The surface this nanobody covers is a helix face and a neighbouring strand on the Ruminococcus UPF0102 protein E7508_07640. Every structure and outcome here is a computed prediction, untested by experiment.

Target sequence: MRKNNYGREYEQIVCGYLESQGMKILDRNFTVSGGEADIIASDGMYICFVEVKYRTVRAVDAYSSVGFKKQGRIIKAAKGYLSKHRTELQPRFDVVFVFSDDGEIIFDYIKNAYDASQR

Starting binder: QVQLVESGGGSVQAGGSLRLSCAASGKISNLGLMGWFRQAPGKEREGVAALLVKANKPYYADSVKGRFTVSLDNAKNTVYLQMNSLKPEDTALYYCAAAPRVGRLSVSPEEYAYWGQGTQVTVSA

Folding the sequences together gives this model.
């Protein structure tokens, strides 16, 4: 599924943010049949499948978890990626929440937001 | 440790333009956030503009939107602040600041780890 111009712009901004945290971007918008991953990155210890969630308000309920069906789609993309790209790094499933407030952009990076054991 | 050196300050009449430069001792492309701040006599230091370096995404304070532009030249390892339509209230000591990591794209001073010594901008009526 193709993202609109805002989603693509924010995804690029999040990539810049992740790189500023010392991570290396390995792939973007990776897809397999029935699965997709927004950003695939490494911090040198993990290979991270990062979901980007965009919000206009920073409130407790704005930090909703990645839904069960969406987690399954990301895990499927992760399995496909790892079948093609051998690595000793452990997989990790992360979420970056992006909030825009009066032109400022706030990032909240949640590492290890869910695991593949629920699949 | 990153050292930042500002240049390009000076005196201009209202309506004029200046371009400030911020040079870094290390590669600016390795920094997460760059910012411009200013302090007028008797006032607190205020944020002017910020740049999320890796994404080339700027933020501007409302007082300078449409007049000031921040940009990055990786080849020259320099961040610029182009200041147009200058007003007497823009008179201040201007500081470049940087952070290796980004918490948010913002002009909050607590986001910045490295600071320059400043360059004076004076705008006459």
């Amino acid at each position: 599924m193709r993202k609109n111009n805002y989603g693509r712009e924010y995804e690029q901004i999040v990539c810049g943010y992740l790189e500023s945290q010392g991570m290396k971007i390995l792939d973007r918008n990776f897809t397999v049949s029935g699965g997709e991953a927004d950003i695939i990155a490494s911090d040198g210890m993990y290979i991270c499948f990062v979901e980007v969630k965009y919000r206009t308000v920073r409130a407790v309920d704005a930090y909703s978890s990645v839904g069960f069906k969406k987690q399954g789609r990301i895990i499927k993309a992760a399995k496909g990626y790892l079948s093609k790209h051998r690595t000793e790094l452990q997989p990790r499933f992360d979420v970056v929440f992006v909030f825009s407030d009066d032109g400022e952009i706030i990032f909240d990076y949640i590492k290890n937001a869910y695991d593949a054991s629920q699949r | 440790q990153v050292q930042l050196v500002e240049s390009g300050g000076g005196s201009v009449q209202a309506g004029g333009s200046l371009r400030l430069s911020c040079a870094a001792s290390g590669k600016i492309s390795n920094l997460g956030l760059m910012g411009w701040f200013r302090q007028a006599p008797g006032k607190e230091r205020e944020g002017v503009a910020a740049l999320l370096v890796k994404a080339n995404k700027p933020y501007y304070a409302d007082s300078v939107k449409g007049r000031f532009t921040v940009s990055l030249d990786n080849a020259k390892n320099t961040v610029y602040l182009q200041m147009n339509s200058l007003k007497p209230e823009d008179t201040a000591l201007y500081y470049c600041a940087a952070a290796p990591r980004v918490g948010r794209l913002s002009v909050s001073p607590e986001e910045y780890a490295y600071w320059g010594q400043g360059t004076q901008v004076t705008v006459s009526a």

Numbering runs sequentially along each chain, not by an antibody scheme. Each variant is made from the parent, the best design so far.

Problem: The binder's G103, in CDR3, only grazes target F107. Is G103S a good or bad idea for binding?

Solution: A good idea: predicted affinity rises, and this variant becomes the parent. S103 forms a backbone-to-backbone hydrogen bond with target F107. Serine is less flexible than glycine and may steady the loop against the strand.

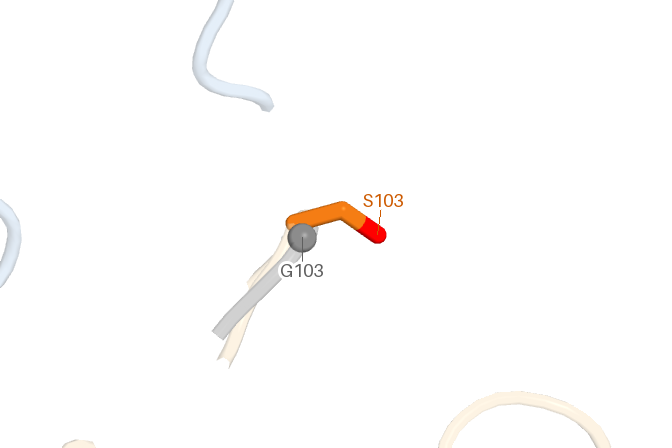
G103S, with old side chains gray and new ones orange; target residues, blue elsewhere, are too distant to draw here. Each close-up shows one of several predicted models, with close polar atoms joined by dashes; the text goes by what most predictions agree on, which may be fewer bonds.

Problem: The binder's A55 (CDR2) rests on target I13, and its P100 (CDR3) brushes target S20. What would you expect from A55V/P100N?

Solution: Probably nothing: predicted binding is similar, and the parent stays. V55 lies against target Q12 and G16, while N100 remains peripheral, suggesting an even exchange of helix contacts.

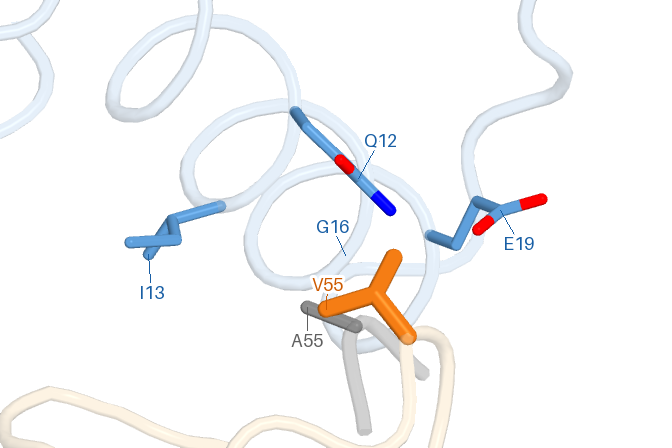
A55V beside target Q12, I13, G16 and E19.

Problem: In CDR3, R101 and V102 both hydrogen-bond with target Q21. Assume R101N/V102I is introduced. Is binding predicted to drop?

Solution: Yes, sharply, so the parent is kept. The variant cannot be placed reliably on the target, and neither replacement can be blamed alone.

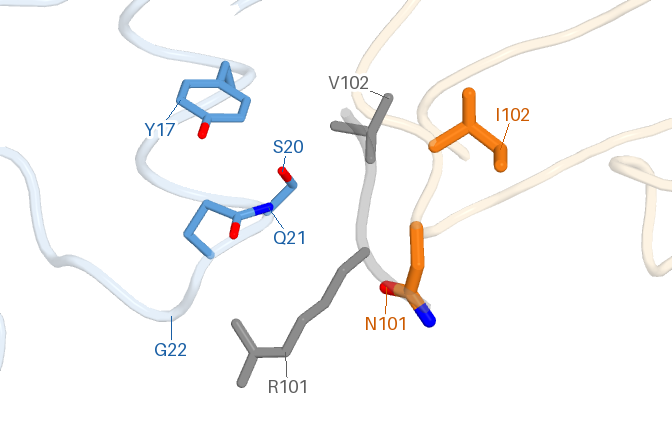
R101N/V102I with target Y17, S20, Q21 and G22.

Problem: Y59, in CDR2, lies against target G103 and E104, where a loop meets the strand. Is the Y59W variant a better binder than the parent?

Solution: No, it is predicted to be far poorer and is discarded. No dependable binding arrangement emerges; tryptophan may be too bulky here.

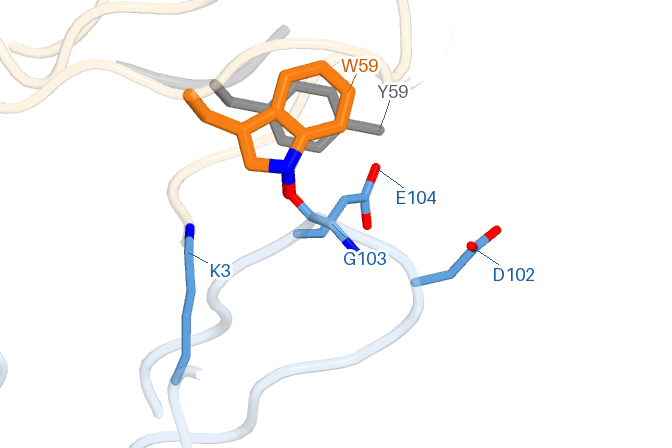
Y59W near target K3, D102, G103 and E104.

Problem: S106, in CDR3, sits against target E104. Is S106G a good or bad idea?

Solution: A good one: modelled binding improves, and the replacement is carried forward. G106 hardly meets target E104, but that glutamate gains a salt bridge with binder R104 and a hydrogen bond with the backbone of binder V107. Removing the side chain probably lets these neighbours settle closer.

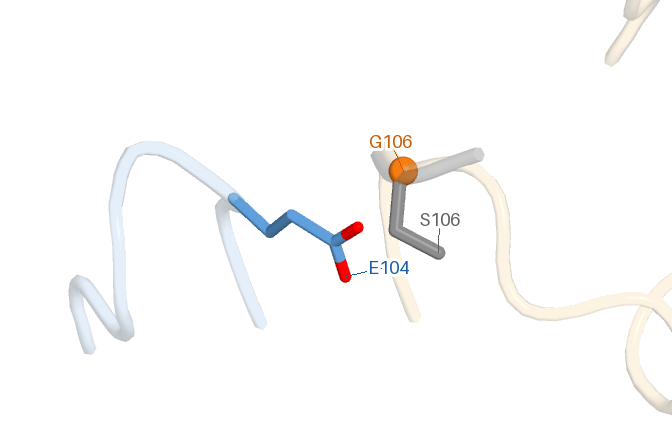
S106G beside target E104.

Problem: R104, in CDR3, forms salt bridges with target D101 and E104 and leans on target I106. What should R104D do to binding, if anything?

Solution: Weaken it greatly, by prediction, so the parent stands. No reliable complex emerges, plausibly because aspartate puts a negative charge beside two acidic target residues.

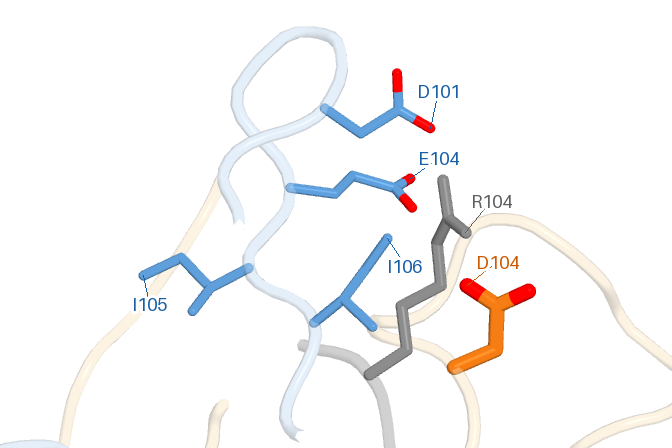
R104D laid onto the parent's pose, with target D101, E104, I105 and I106.

Problem: In CDR2, K57 forms a salt bridge with target E9 and touches target I13, while Y59 meets target G103 and E104. Given K57F/Y59T, is binding predicted to drop?

Solution: No, it is predicted to stay level, and the parent remains. F57 lies on target E9 and I13, but T59 makes no lasting contact. A gain at one position may offset a loss at the other.

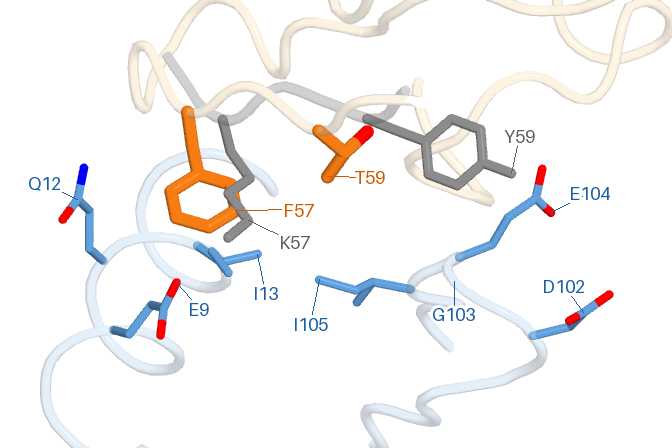
K57F/Y59T with target E9, Q12, I13 and D102 through I105.

Problem: In CDR3, V102 touches target Y17 and F107 and hydrogen-bonds to target Q21, while S103 pairs backbones with target F107. Does V102L/S103R make a better binder?

Solution: No, a much poorer one is predicted, and it is set aside. L102 keeps both aromatic contacts and R103 the backbone pairing, but the Q21 bond disappears, as does binder L52's contact with target F107. The larger side chains may shift the loop, though their effects cannot be separated.

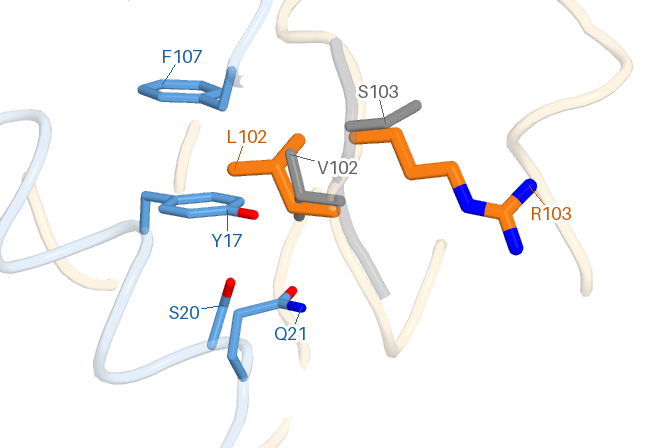
V102L/S103R with target Y17, S20, Q21 and F107.

Problem: The parent's Y59 still covers target G103 and E104. Y59N: good idea or bad?

Solution: Bad: computed binding drops, and tyrosine stays. N59 hydrogen-bonds to the backbone of target G103 but no longer lies against target E104. The new bond apparently cannot make up for the lost ring.

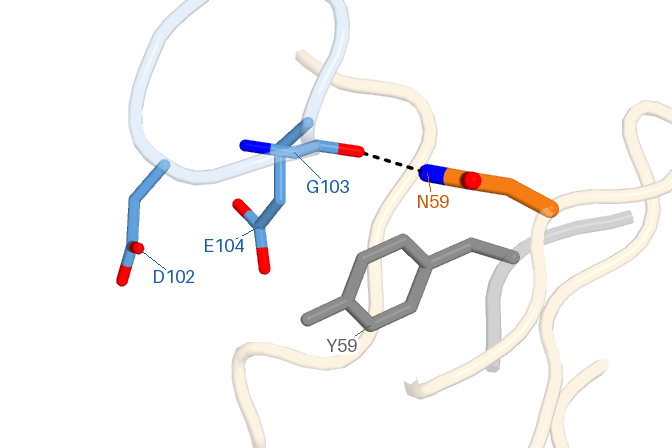
Y59N beside target D102, G103 and E104.

Problem: K54, in CDR2, stretches across G16, E19 and S20 of the target helix. What would you expect K54V to do?

Solution: It is predicted to weaken binding severely and is not kept. V54 reaches target G16 and E19 but misses S20. Lysine's length, and perhaps its positive charge near the glutamate, may suit this surface better.

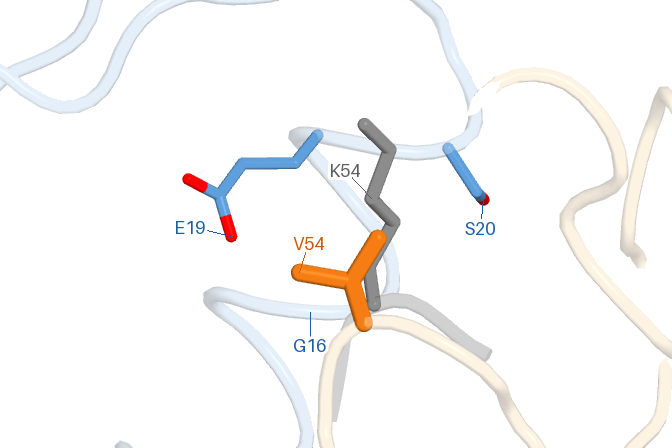
K54V against target G16, E19 and S20.

Problem: The binder's S103 pairs its backbone with that of target F107. Suppose S103N is introduced. Is binding predicted to fall?

Solution: No, predicted binding holds steady, and the parent is unchanged. N103 makes the same bond, which probably tolerates the replacement because it uses only main-chain atoms.

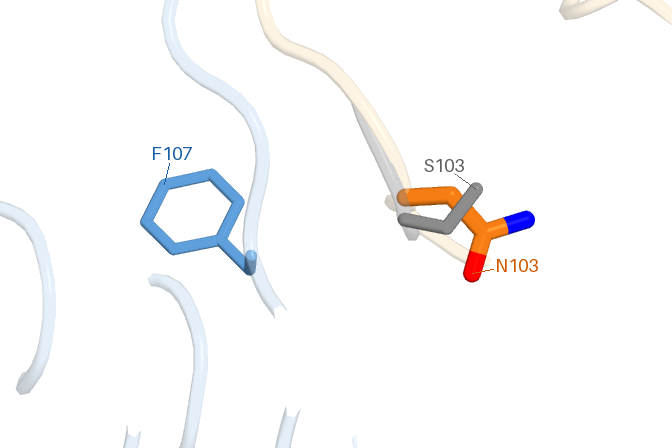
S103N beside target F107.

Problem: Y59F removes the hydroxyl from the binder's ring over target G103 and E104. Is this variant better than the parent?

Solution: No, they are predicted to be on par, so the parent stays. F59 keeps both contacts, suggesting that the ring matters more than the hydroxyl.

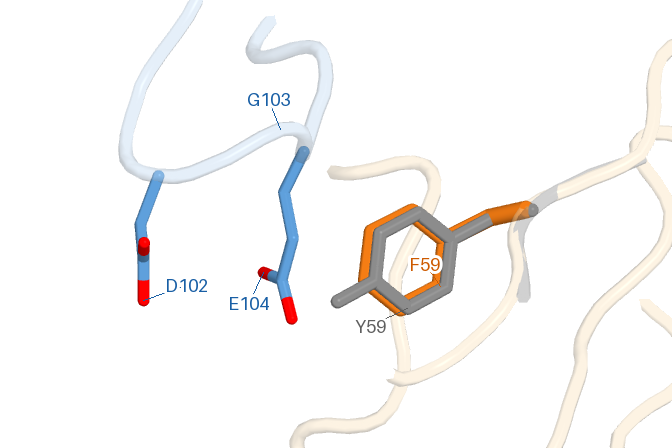
Y59F near target D102, G103 and E104.

Problem: The binder's K57 contacts target E9 and I13, and its Y59 contacts target G103 and E104. Is K57F/Y59H a good or bad idea?

Solution: Good: predicted affinity rises, and both replacements enter the parent. F57 rests on target E9 and I13, while H59 hydrogen-bonds to the backbone of target G103 and lies against target E104. The level K57F/Y59T variant differs only at position 59, so histidine outperforms threonine in this setting, perhaps by offering both a compact ring and a hydrogen bond. The contribution of K57F alone is unknown.

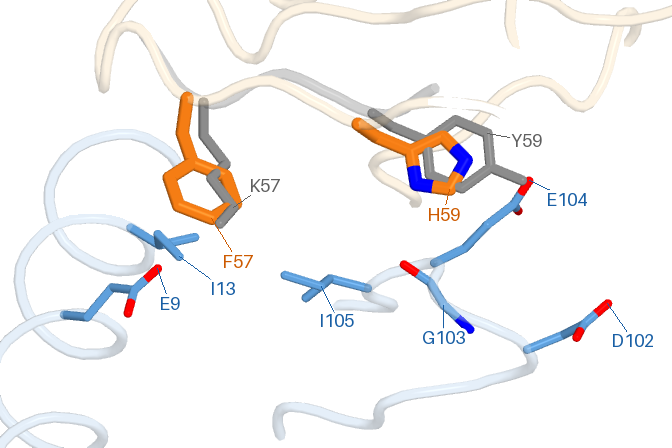
K57F/Y59H with target E9, I13 and D102 through I105.

Problem: The binder's R104 bridges to target D101 and E104 and touches target I106. What effect would you expect from R104N?

Solution: Predicted binding weakens greatly, and arginine is retained. N104 still touches target I106, but both salt bridges vanish, along with binder V107's bond to target E104. Since neutral and acidic replacements both fare badly, positive charge and reach probably matter here.

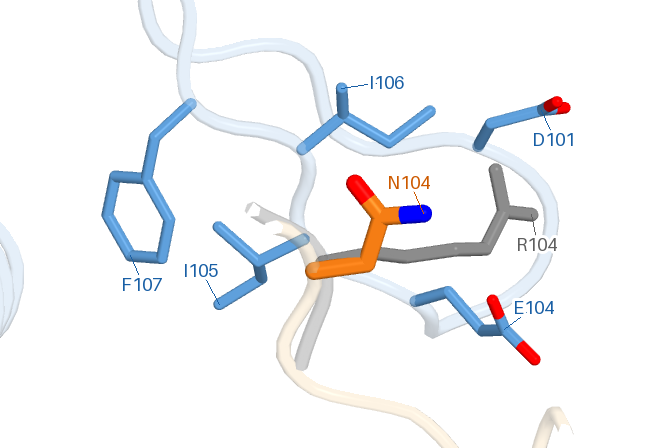
R104N with target D101 and E104 through F107.

Problem: L105, in CDR3, nestles against target I105 and pairs backbones with it. With L105Y, is binding predicted to drop?

Solution: Yes, steeply, and the parent is kept. Y105 preserves both interactions and also reaches target I13, while binder A55 and F57 gain contacts with target Q12. The contacts do not explain the loss, though the larger ring might strain the fit.

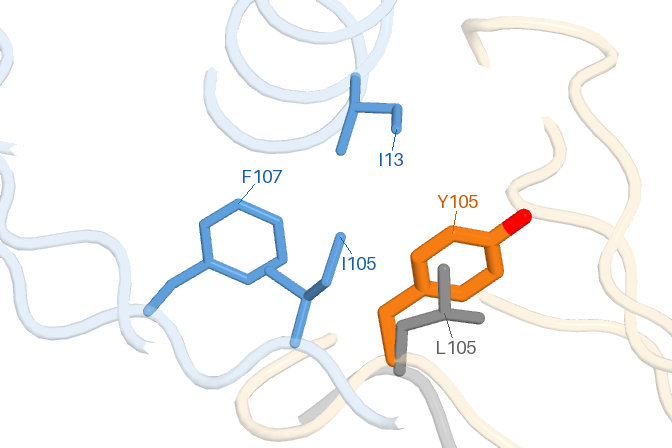
L105Y among target I13, I105 and F107.

The best design overall carries K57F/Y59H/G103S/S106G. It is predicted to bind far better than the starting nanobody, with a confidently modelled interface.

Final binder: QVQLVESGGGSVQAGGSLRLSCAASGKISNLGLMGWFRQAPGKEREGVAALLVKANFPHYADSVKGRFTVSLDNAKNTVYLQMNSLKPEDTALYYCAAAPRVSRLGVSPEEYAYWGQGTQVTVSA

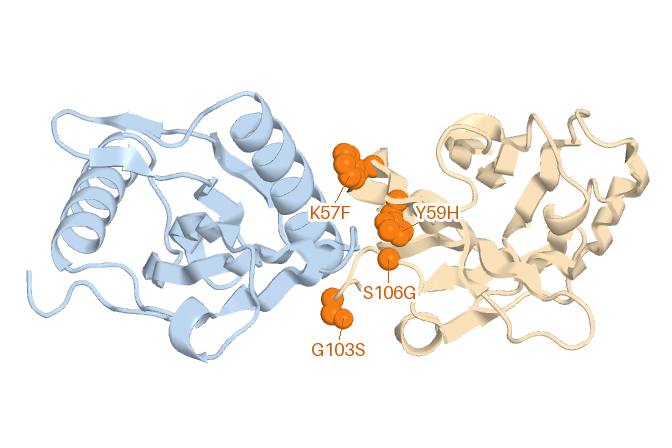
The final complex, with the target pale blue, the binder pale orange and the side chains changed from the start as orange spheres.

Along the target strand, the predictions favor a CDR3 that pairs backbones through binder positions 103 and 105, with serine or asparagine at the first and leucine at the second. They favor arginine at binder 104, facing target D101 and E104, and glycine at binder 106. Binder position 59 does best with a single ring over target G103 and E104.

Along the helix, they favor binder V102 beside target Y17 and Q21, and the long binder K54 across target G16, E19 and S20. Binder F57, partnered with H59, suits target E9 and I13.

In the binder, they disfavor losing the positive charge at 104, valine at 54, tryptophan or asparagine at 59, tyrosine at 105, and the pairs R101N/V102I and V102L/S103R.